Client: The target is an acylphosphatase from Bacteroidota.

Target sequence: MNTAIQIYVSGTLWKRGFRFYSMQKAVEYGICGTVNYGESHHEIIIHAEGDEKAIEKFVQWCSVGSPSCRIKKIETKPVGFLNYKTFDIIEN

Starting minibinder: MSEEERKILERILFIALASLMIAAEISGDNKEKTKKAEELIKKLAEKVKRKGIDFDKLDEYLEKYRNPENIEDAIKLAERVLEKLEQ

A model of the two together, with the target as the first chain:
């Protein structure tokens, strides 16, 4: 029922609010974890923990992003639980 | 709470949340200005959820209120709304 995944979002993402909109969606769907830019600003990395169906909805939203984003690719992989209690923007 | 009062609450919450999300989107990744917005977006979204308000209408507000907005003003609005709701 509960699952943990890492989501890799590629596209036009820099300064387009993806991370802020993802926080609103994470609260809406009940998802905990983190969001940050990858090695380049053309990639965003999300750790998401939550109900399997909520995670599916969240991943589908990631393919849309904020209105000013342009999403090119989404990849996911299962990961171990880190037991986050909230969803936060981090700087890695 | 009456249905009229619930509709007013929904509207106030969505205006504050949408305004802040749009302002944060437009301001980019300026850390000083957007760090407070991060906290308030989460708090506002939690209030919508805890009040049982359907998020489906948020998209309508995000489309309707797509005017450039000063992020400081959006923050002040969000803070005022959250203060009133904690009574």
């Amino acid at each position: 029922m509960n699952t943990a995944i890492q989501i890799y979002v590629s596209g036009t993402l820099w300064k387009r609010g993806f991370r802020f909109y993802s926080m609103q969606k994470a609260v809406e769907y009940g998802i905990c974890g983190t969001v940050n830019y990858g090695e380049s600003h053309h990639e965003i990395i999300i750790h998401a923990e939550g109900d399997e169906k909520a995670i599916e909805k969240f991943v589908q939203w990631c393919s849309v992003g904020s209105p000013s984003c342009r999403i090119k690719k989404i990849e996911t992989k299962p990961v171990g639980f880190l037991n986050y209690k909230t969803f936060d923007i981090i700087e890695n | 709470m009456s249905e009229e009062e619930r509709k007013i609450l929904e509207r106030i919450l969505f205006i504050a949340l949408a305004s802040l999300m749009i302002a944060a989107e437009i301001s980019g990744d300026n850390k000083e200005k957007t760090k407070k917005a991060e906290e308030l977006i989460k708090k506002l979204a939690e209030k919508v959820k805890r009040k049982g308000i359907d998020f489906d209408k948020l998209d309508e507000y995000l489309e309707k209120y797509r005017n450039p907005e000063n992020i400081e003003d959006a923050i002040k609005l969000a803070e005022r709304v959250l203060e009133k709701l904690e009574q």

Consultant: All structures and binding effects here are computed predictions, not measurements.

Client: In the first round, is the binder's E25D variant predicted to strengthen or weaken binding?

Consultant: Predicted to weaken it. Glu25, on binder helix 1, hydrogen-bonds to target Tyr21 and Ser68. The shorter Asp instead bonds to the target backbone at Arg16 and Gly17 and forms a salt bridge with Arg19. Hydrogen bonds from binder Lys42 to target Thr86 and binder Arg66 to Tyr21 also disappear, so the losses may outweigh the gains. The start remains the current lead.

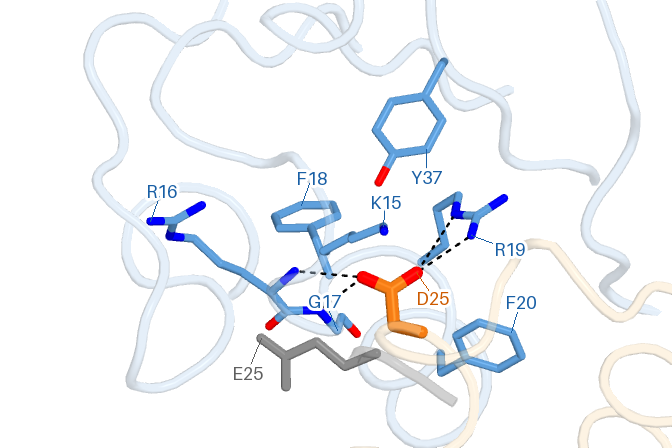
E25D near target Arg16, Gly17 and Arg19, with the old binder laid onto the new pose, the old side chain gray, the new orange and target residues blue. Each close-up shows one of several predicted models, with close polar atoms joined by dashes; the description keeps to bonds found in a majority of the models.

Client: Do E38Q, F55Q and D59P make the binder stick better?

Consultant: No, predicted binding stays roughly where it was. On helix 2, Gln38 keeps glutamate's contacts with target Phe20, Met23 and Ile89 and adds a hydrogen bond to the Ile89 backbone. On helix 3, Gln55 hydrogen-bonds to target Gln24 where Phe rested against it, and Pro59 only grazes the target. Gains and losses may cancel, and the edits are dropped.

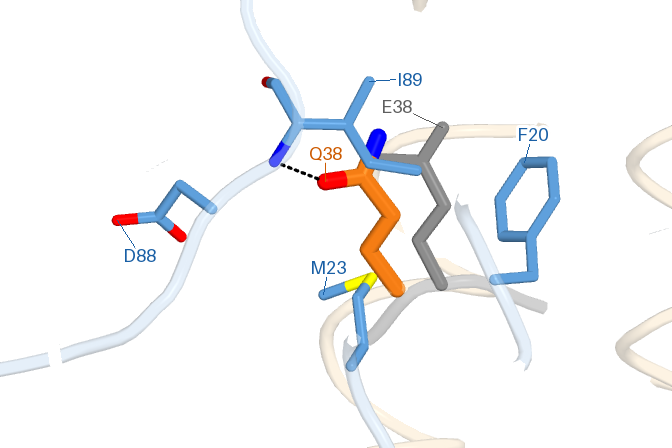
E38Q beside target Phe20, Met23 and Ile89.

Client: Would I26R be a step backward?

Consultant: No, more like standing still in the prediction. Neither Ile nor Arg at this helix 1 position makes a lasting target contact, which probably explains the indifference. Ile stays.

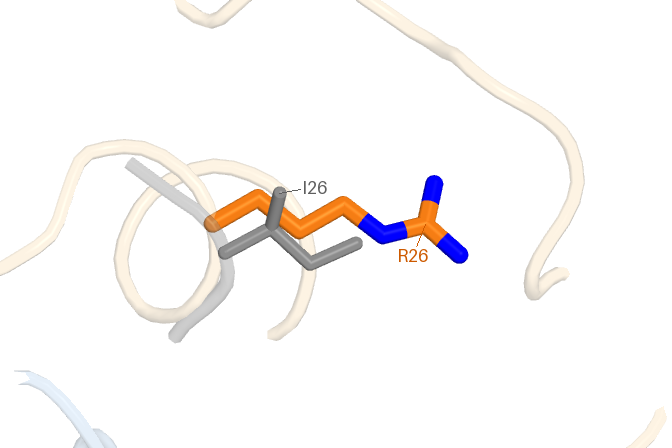
I26R, with no target residue near enough to be drawn.

Client: Does M21R weaken or strengthen binding?

Consultant: It weakens predicted binding greatly. Met21, on binder helix 1, lies against target Tyr21 and Gln24, while the Arg variant cannot be reliably placed on the target. A charge is plausibly costly where a nonpolar side chain was tucked in. The edit is discarded.

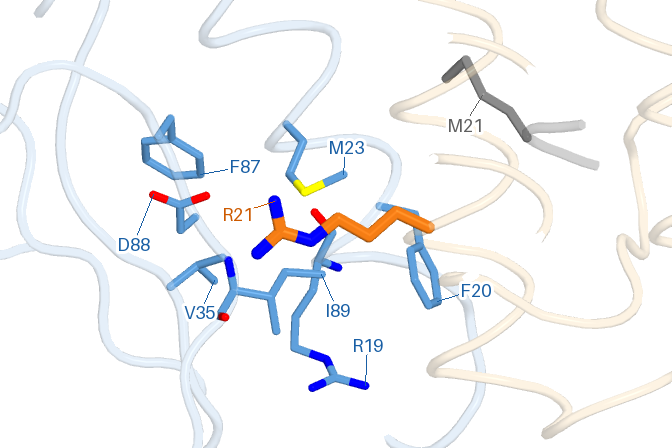
M21R laid onto the earlier design's pose, with target Arg19, Phe20, Met23 and Ile89.

Client: Are D29E, R66K and L77D predicted to strengthen or weaken binding?

Consultant: To weaken it severely, leaving no dependable binding arrangement. In the current lead's loops, Asp29 skims target Trp14 and Lys15, and Arg66 hydrogen-bonds to target Tyr21. Binder Leu77 makes no steady target contact, but a charge there might destabilize helix 4. The effects cannot be separated, and none of the edits is kept.

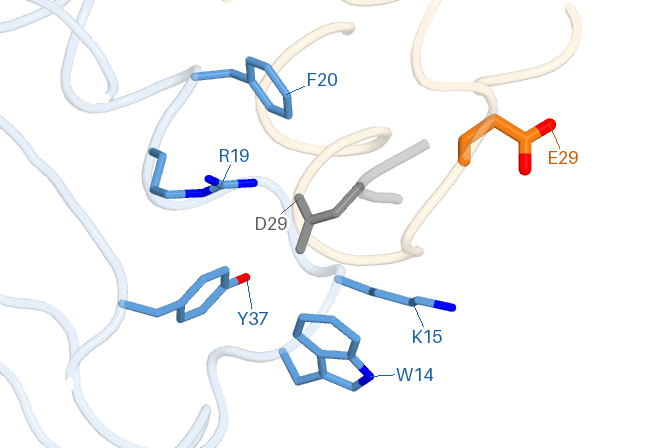
D29E laid onto the earlier design's pose, near target Trp14, Lys15 and Arg19.

Client: Would A24Q, E46R and R66K help the binder stick?

Consultant: No, they make predicted binding far worse, and the binder's placement becomes uncertain. Binder Ala24 sits against target Phe20 and binder Glu46 against target Val27, while R66K again alters a partner of Tyr21. Gln may be too large for alanine's place, though this round cannot single it out. The current lead stands.

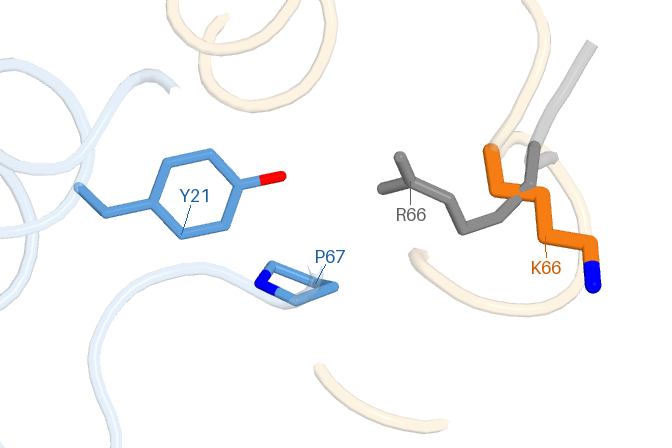
R66K laid onto the earlier design's pose, beside target Tyr21 and Pro67.

Client: Would E25A, E38D and E46F be a step backward?

Consultant: Yes, computed binding worsens sharply, with no trustworthy complex to inspect. In the binder, Ala25 cannot make glutamate's side-chain hydrogen bonds, Asp38 has less reach toward target Phe20, Met23 and Ile89, and Phe46 brings bulk beside target Val27. Any of these could contribute, and all are dropped.

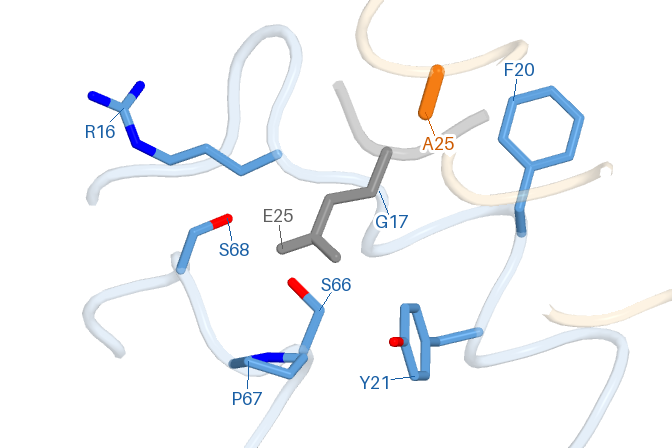
E25A near target Arg16, Gly17, Tyr21 and Ser68.

Client: Do M21I, I22M and G28E weaken or strengthen binding?

Consultant: They strengthen it in the prediction. Binder Ile21 nestles against target Gly17, Phe20 and Tyr21, where Met met Tyr21 and Gln24. Binder Met22 reaches target Arg16, where Ile only brushed Tyr21, and the new loop Glu28 has no steady partner. Elsewhere, binder Leu17 gains target Gln24 and binder Glu25 engages target Arg19 and Tyr37, though the Lys42 bond to target Thr86 and the Arg66 bond to Tyr21 go. Branched Ile may suit the aromatic patch, but the credit belongs to the set. This becomes the current lead.

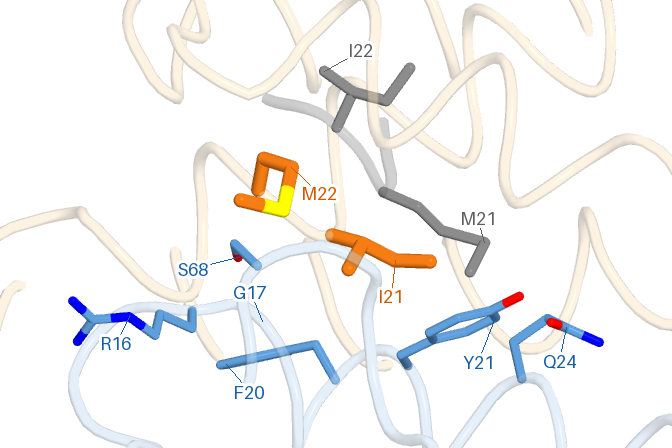
M21I and I22M with target Arg16, Gly17, Phe20 and Tyr21.

Client: Is K31S predicted to strengthen or weaken binding?

Consultant: Neither; predicted binding stays about the same. Lys31, on binder helix 2, forms a salt bridge with target Glu91, and Ser loses it. That pairing appears dispensable, as charge pairs exposed to water often are. Lys stays.

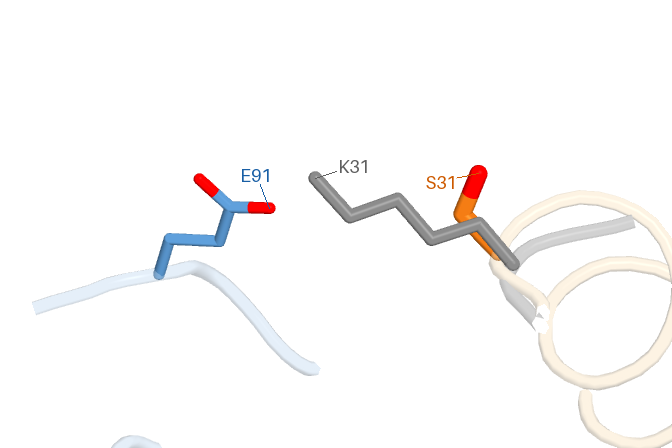
K31S with target Glu91.

Client: Does E25Q make the binder stick better?

Consultant: No, modelled binding hardly moves. Neutral Gln gives up the salt bridge to target Arg19 and the hydrogen bond to Tyr37, but bonds to the Gly17 backbone. Binder Glu28 picks up target Tyr37 and the Lys15 backbone, which may compensate. The current lead is unchanged.

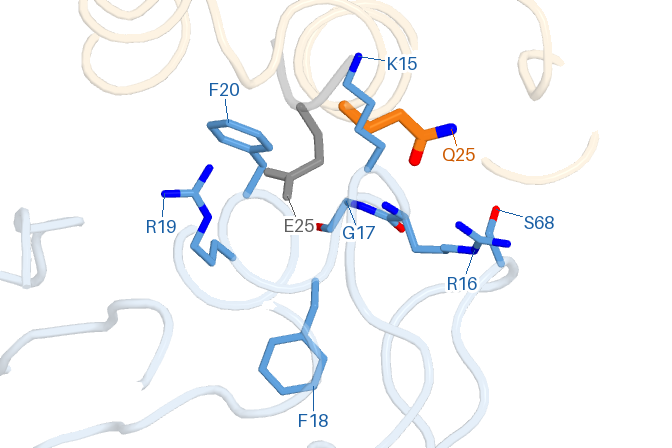
E25Q near target Arg16, Gly17 and Arg19.

Client: Would A45S, F55H and L58N set the binder back?

Consultant: Yes, predicted binding worsens. Binder Ser45 keeps alanine's contacts with target Gln24 and Val27. His55 only grazes target Glu28, where Phe covered both it and Gln24, and Asn58 trades leucine's packing against Gln24 for a hydrogen bond. Binder Lys49 also loses its bonds to the target backbone. Reduced nonpolar contact is a plausible cause, and the set is dropped.

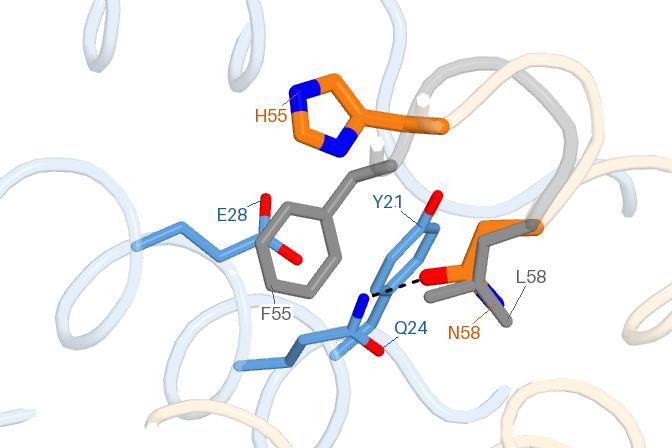
F55H and L58N beside target Tyr21, Gln24 and Glu28.

Client: Do I21W, E38I and K49H weaken or strengthen binding?

Consultant: They weaken it drastically in the prediction, and no convincing complex emerges. Trp may overfill the space binder Ile21 occupies by target Gly17, Phe20 and Tyr21. Ile38 changes the shape facing target Met23 and Ile89, and His49 may fall short of the target backbone at Val27 and Glu28, which Lys reached. The cause is unresolved, and none is kept.

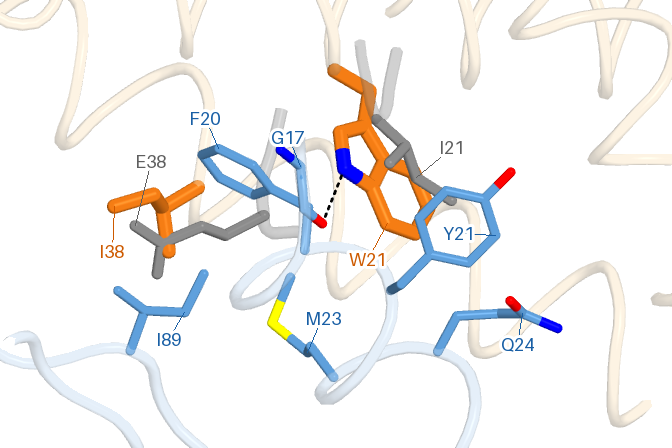
I21W and E38I with target Gly17, Phe20, Tyr21 and Ile89.

Client: On the current lead, is E25D predicted to strengthen or weaken binding?

Consultant: Predicted to strengthen it, so Asp25 joins the current lead. It keeps glutamate's contacts with target Lys15, Gly17 and Phe20 and the Arg19 salt bridge, exchanging the Tyr37 hydrogen bond for bonds to the Arg16 and Gly17 backbone. A short carboxylate is well suited to a loop's backbone NH groups. Asp made these same contacts in the first round, but at the cost of bonds to target Tyr21, Ser68 and Thr86. Those are already gone here, which may explain the reversal.

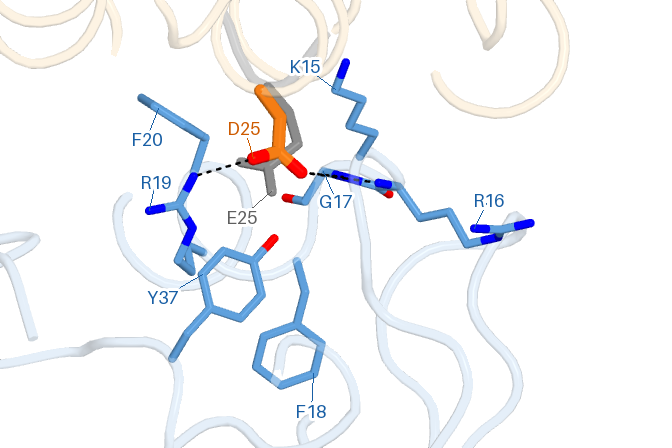
E25D among target Lys15, Arg16, Gly17, Arg19 and Phe20.

Client: Do D59K, L62Y and E63Q give a better grip on the target?

Consultant: No, they make expected binding worse. On binder helix 3, Lys59 loses aspartate's hydrogen bond to target Tyr21 and its contact with Pro67, and Gln63 also lets go of Pro67. Tyr62 keeps leucine's contacts and adds a bond to the target's Arg16 backbone, apparently too little to compensate. The edits are left behind.

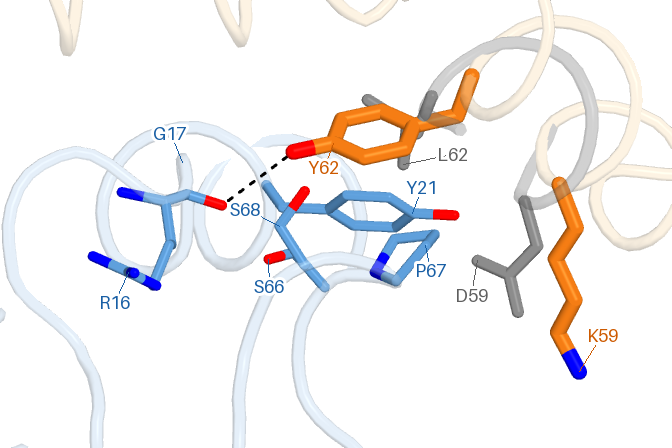
L62Y and D59K near target Arg16, Tyr21 and Pro67.

Client: Would E28R in the binder be a step backward?

Consultant: No, the prediction is essentially level. In the current lead, this loop glutamate forms a salt bridge with target Arg19. Arg instead lies against target Lys15 despite their like charges. Tolerance of a charge reversal suggests the position contributes little. Glu stays.

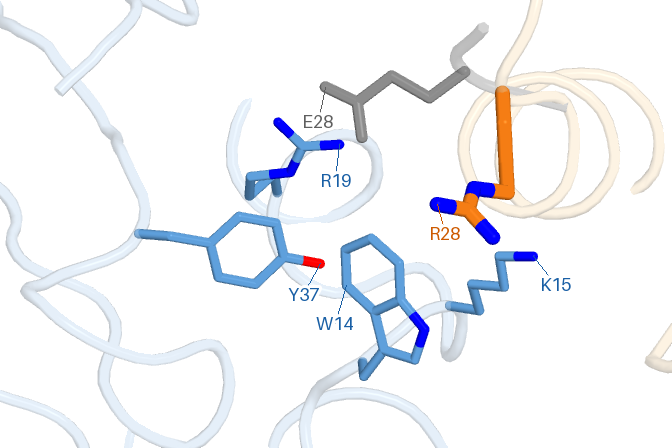
E28R near target Lys15 and Arg19.

Client: Does I26R weaken or strengthen binding in this background?

Consultant: Neither; predicted binding is steady, as it was before. Ile and Arg both merely brush target Lys15, so the position seems peripheral. The edit is not adopted.

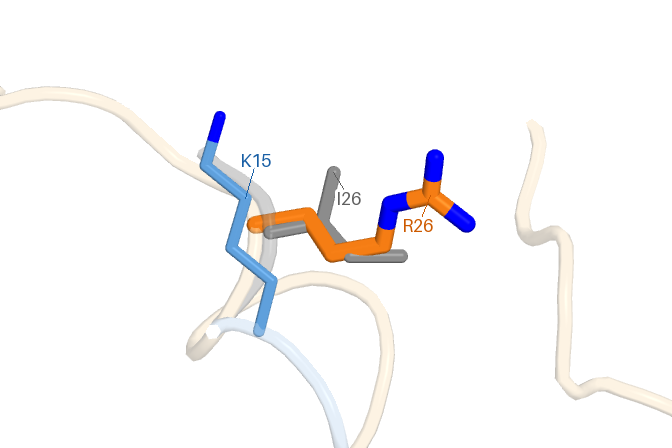
I26R beside target Lys15.

Client: Is A24M predicted to strengthen or weaken binding?

Consultant: To weaken it greatly. Both Ala and Met at this helix 1 position touch target Phe20, so the contacts alone don't explain it. A small side chain may be needed for the helix to sit close to that ring, which would also fit the round containing A24Q. Ala stays.

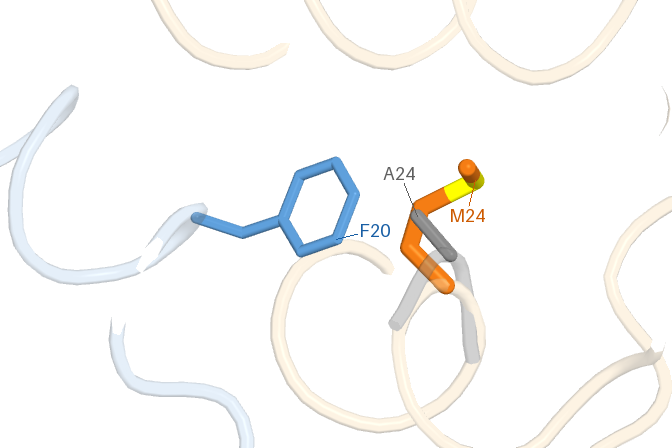
A24M beside target Phe20.

Client: Does K42N make the binder hold on better?

Consultant: No, computed binding stays about where it was. Lys42, on binder helix 2, lies along target Met23 and Val27, bonds to the Phe87 backbone and pairs with Asp88. Asn retains only a light touch on Met23 and Val27. Perhaps lysine's polar contacts scarcely repay the cost of shedding water. The current lead keeps Lys.

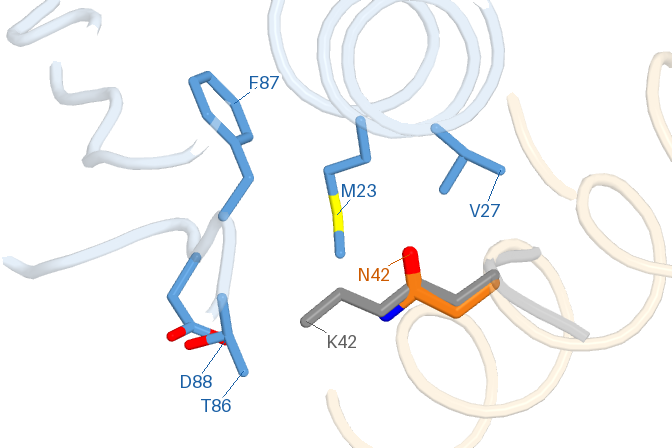
K42N with target Met23, Val27, Phe87 and Asp88.

Client: Would I26F, A45L and L62M be a step backward?

Consultant: Yes, modelled binding worsens. Binder Phe26 still only skims target Lys15, Leu45 meets target Gln24 and Val27 as Ala did, and Met62 loses target Pro67. Binder Leu17, Ile21 and Met22 each lose contact too, so the larger Leu45 may nudge the binder aside, though no edit is isolated. The set is dropped.

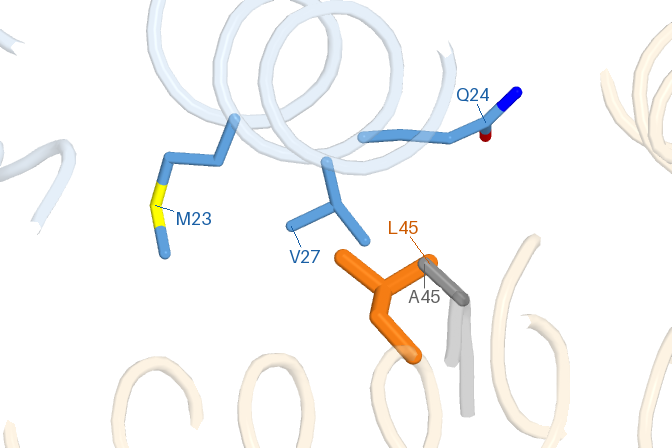
A45L near target Met23, Gln24 and Val27.

Client: Which design is best overall?

Consultant: The one carrying M21I, I22M, E25D and G28E. It is predicted to bind far better than the start, and its modelled interface is confident.

Final sequence: MSEEERKILERILFIALASLIMAADISEDNKEKTKKAEELIKKLAEKVKRKGIDFDKLDEYLEKYRNPENIEDAIKLAERVLEKLEQ

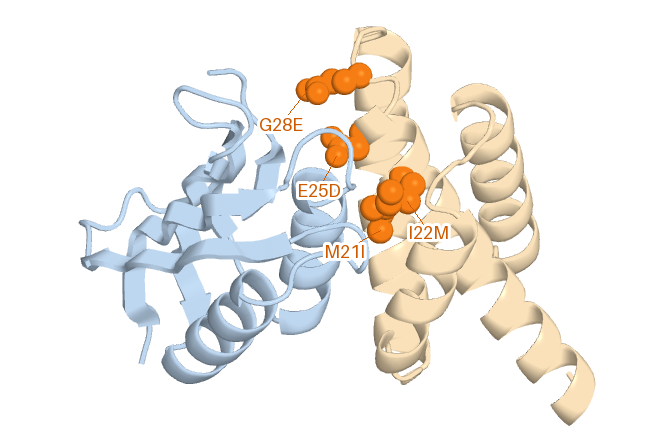
The whole final complex, with the target pale blue, the binder pale orange and side chains that differ from the start as orange spheres.

Client: What does this target want from a binder?

Consultant: The predictions favor a close fit of helix 1 against target Gly17, Phe20 and Tyr21. That means a medium-sized nonpolar residue such as Ile at binder position 21 and a small Ala at 24. At 25 they favor Asp, engaging the target's loop backbone and Arg19, but its advantage appears only with Ile21, Met22 and Glu28 in place.

Around that center, they favor keeping binder Glu38 or a similar side chain against target Phe20, Met23 and Ile89, Ala45 against Gln24 and Val27, and Lys49 at the target backbone. On helix 3, binder Phe55, Leu58 and Leu62 supply nonpolar cover from target Gln24 to Tyr21 and Pro67, while Asp59 hydrogen-bonds to Tyr21. These preferences are less certain because they come from combined edits.

The predictions argue against Arg at binder position 21, bulk at 24 and, more tentatively, making the nonpolar face of helix 3 polar. The single edits at 26, 28, 31 and 42 change little, so a salt bridge in a model does not by itself show that a residue carries the interface.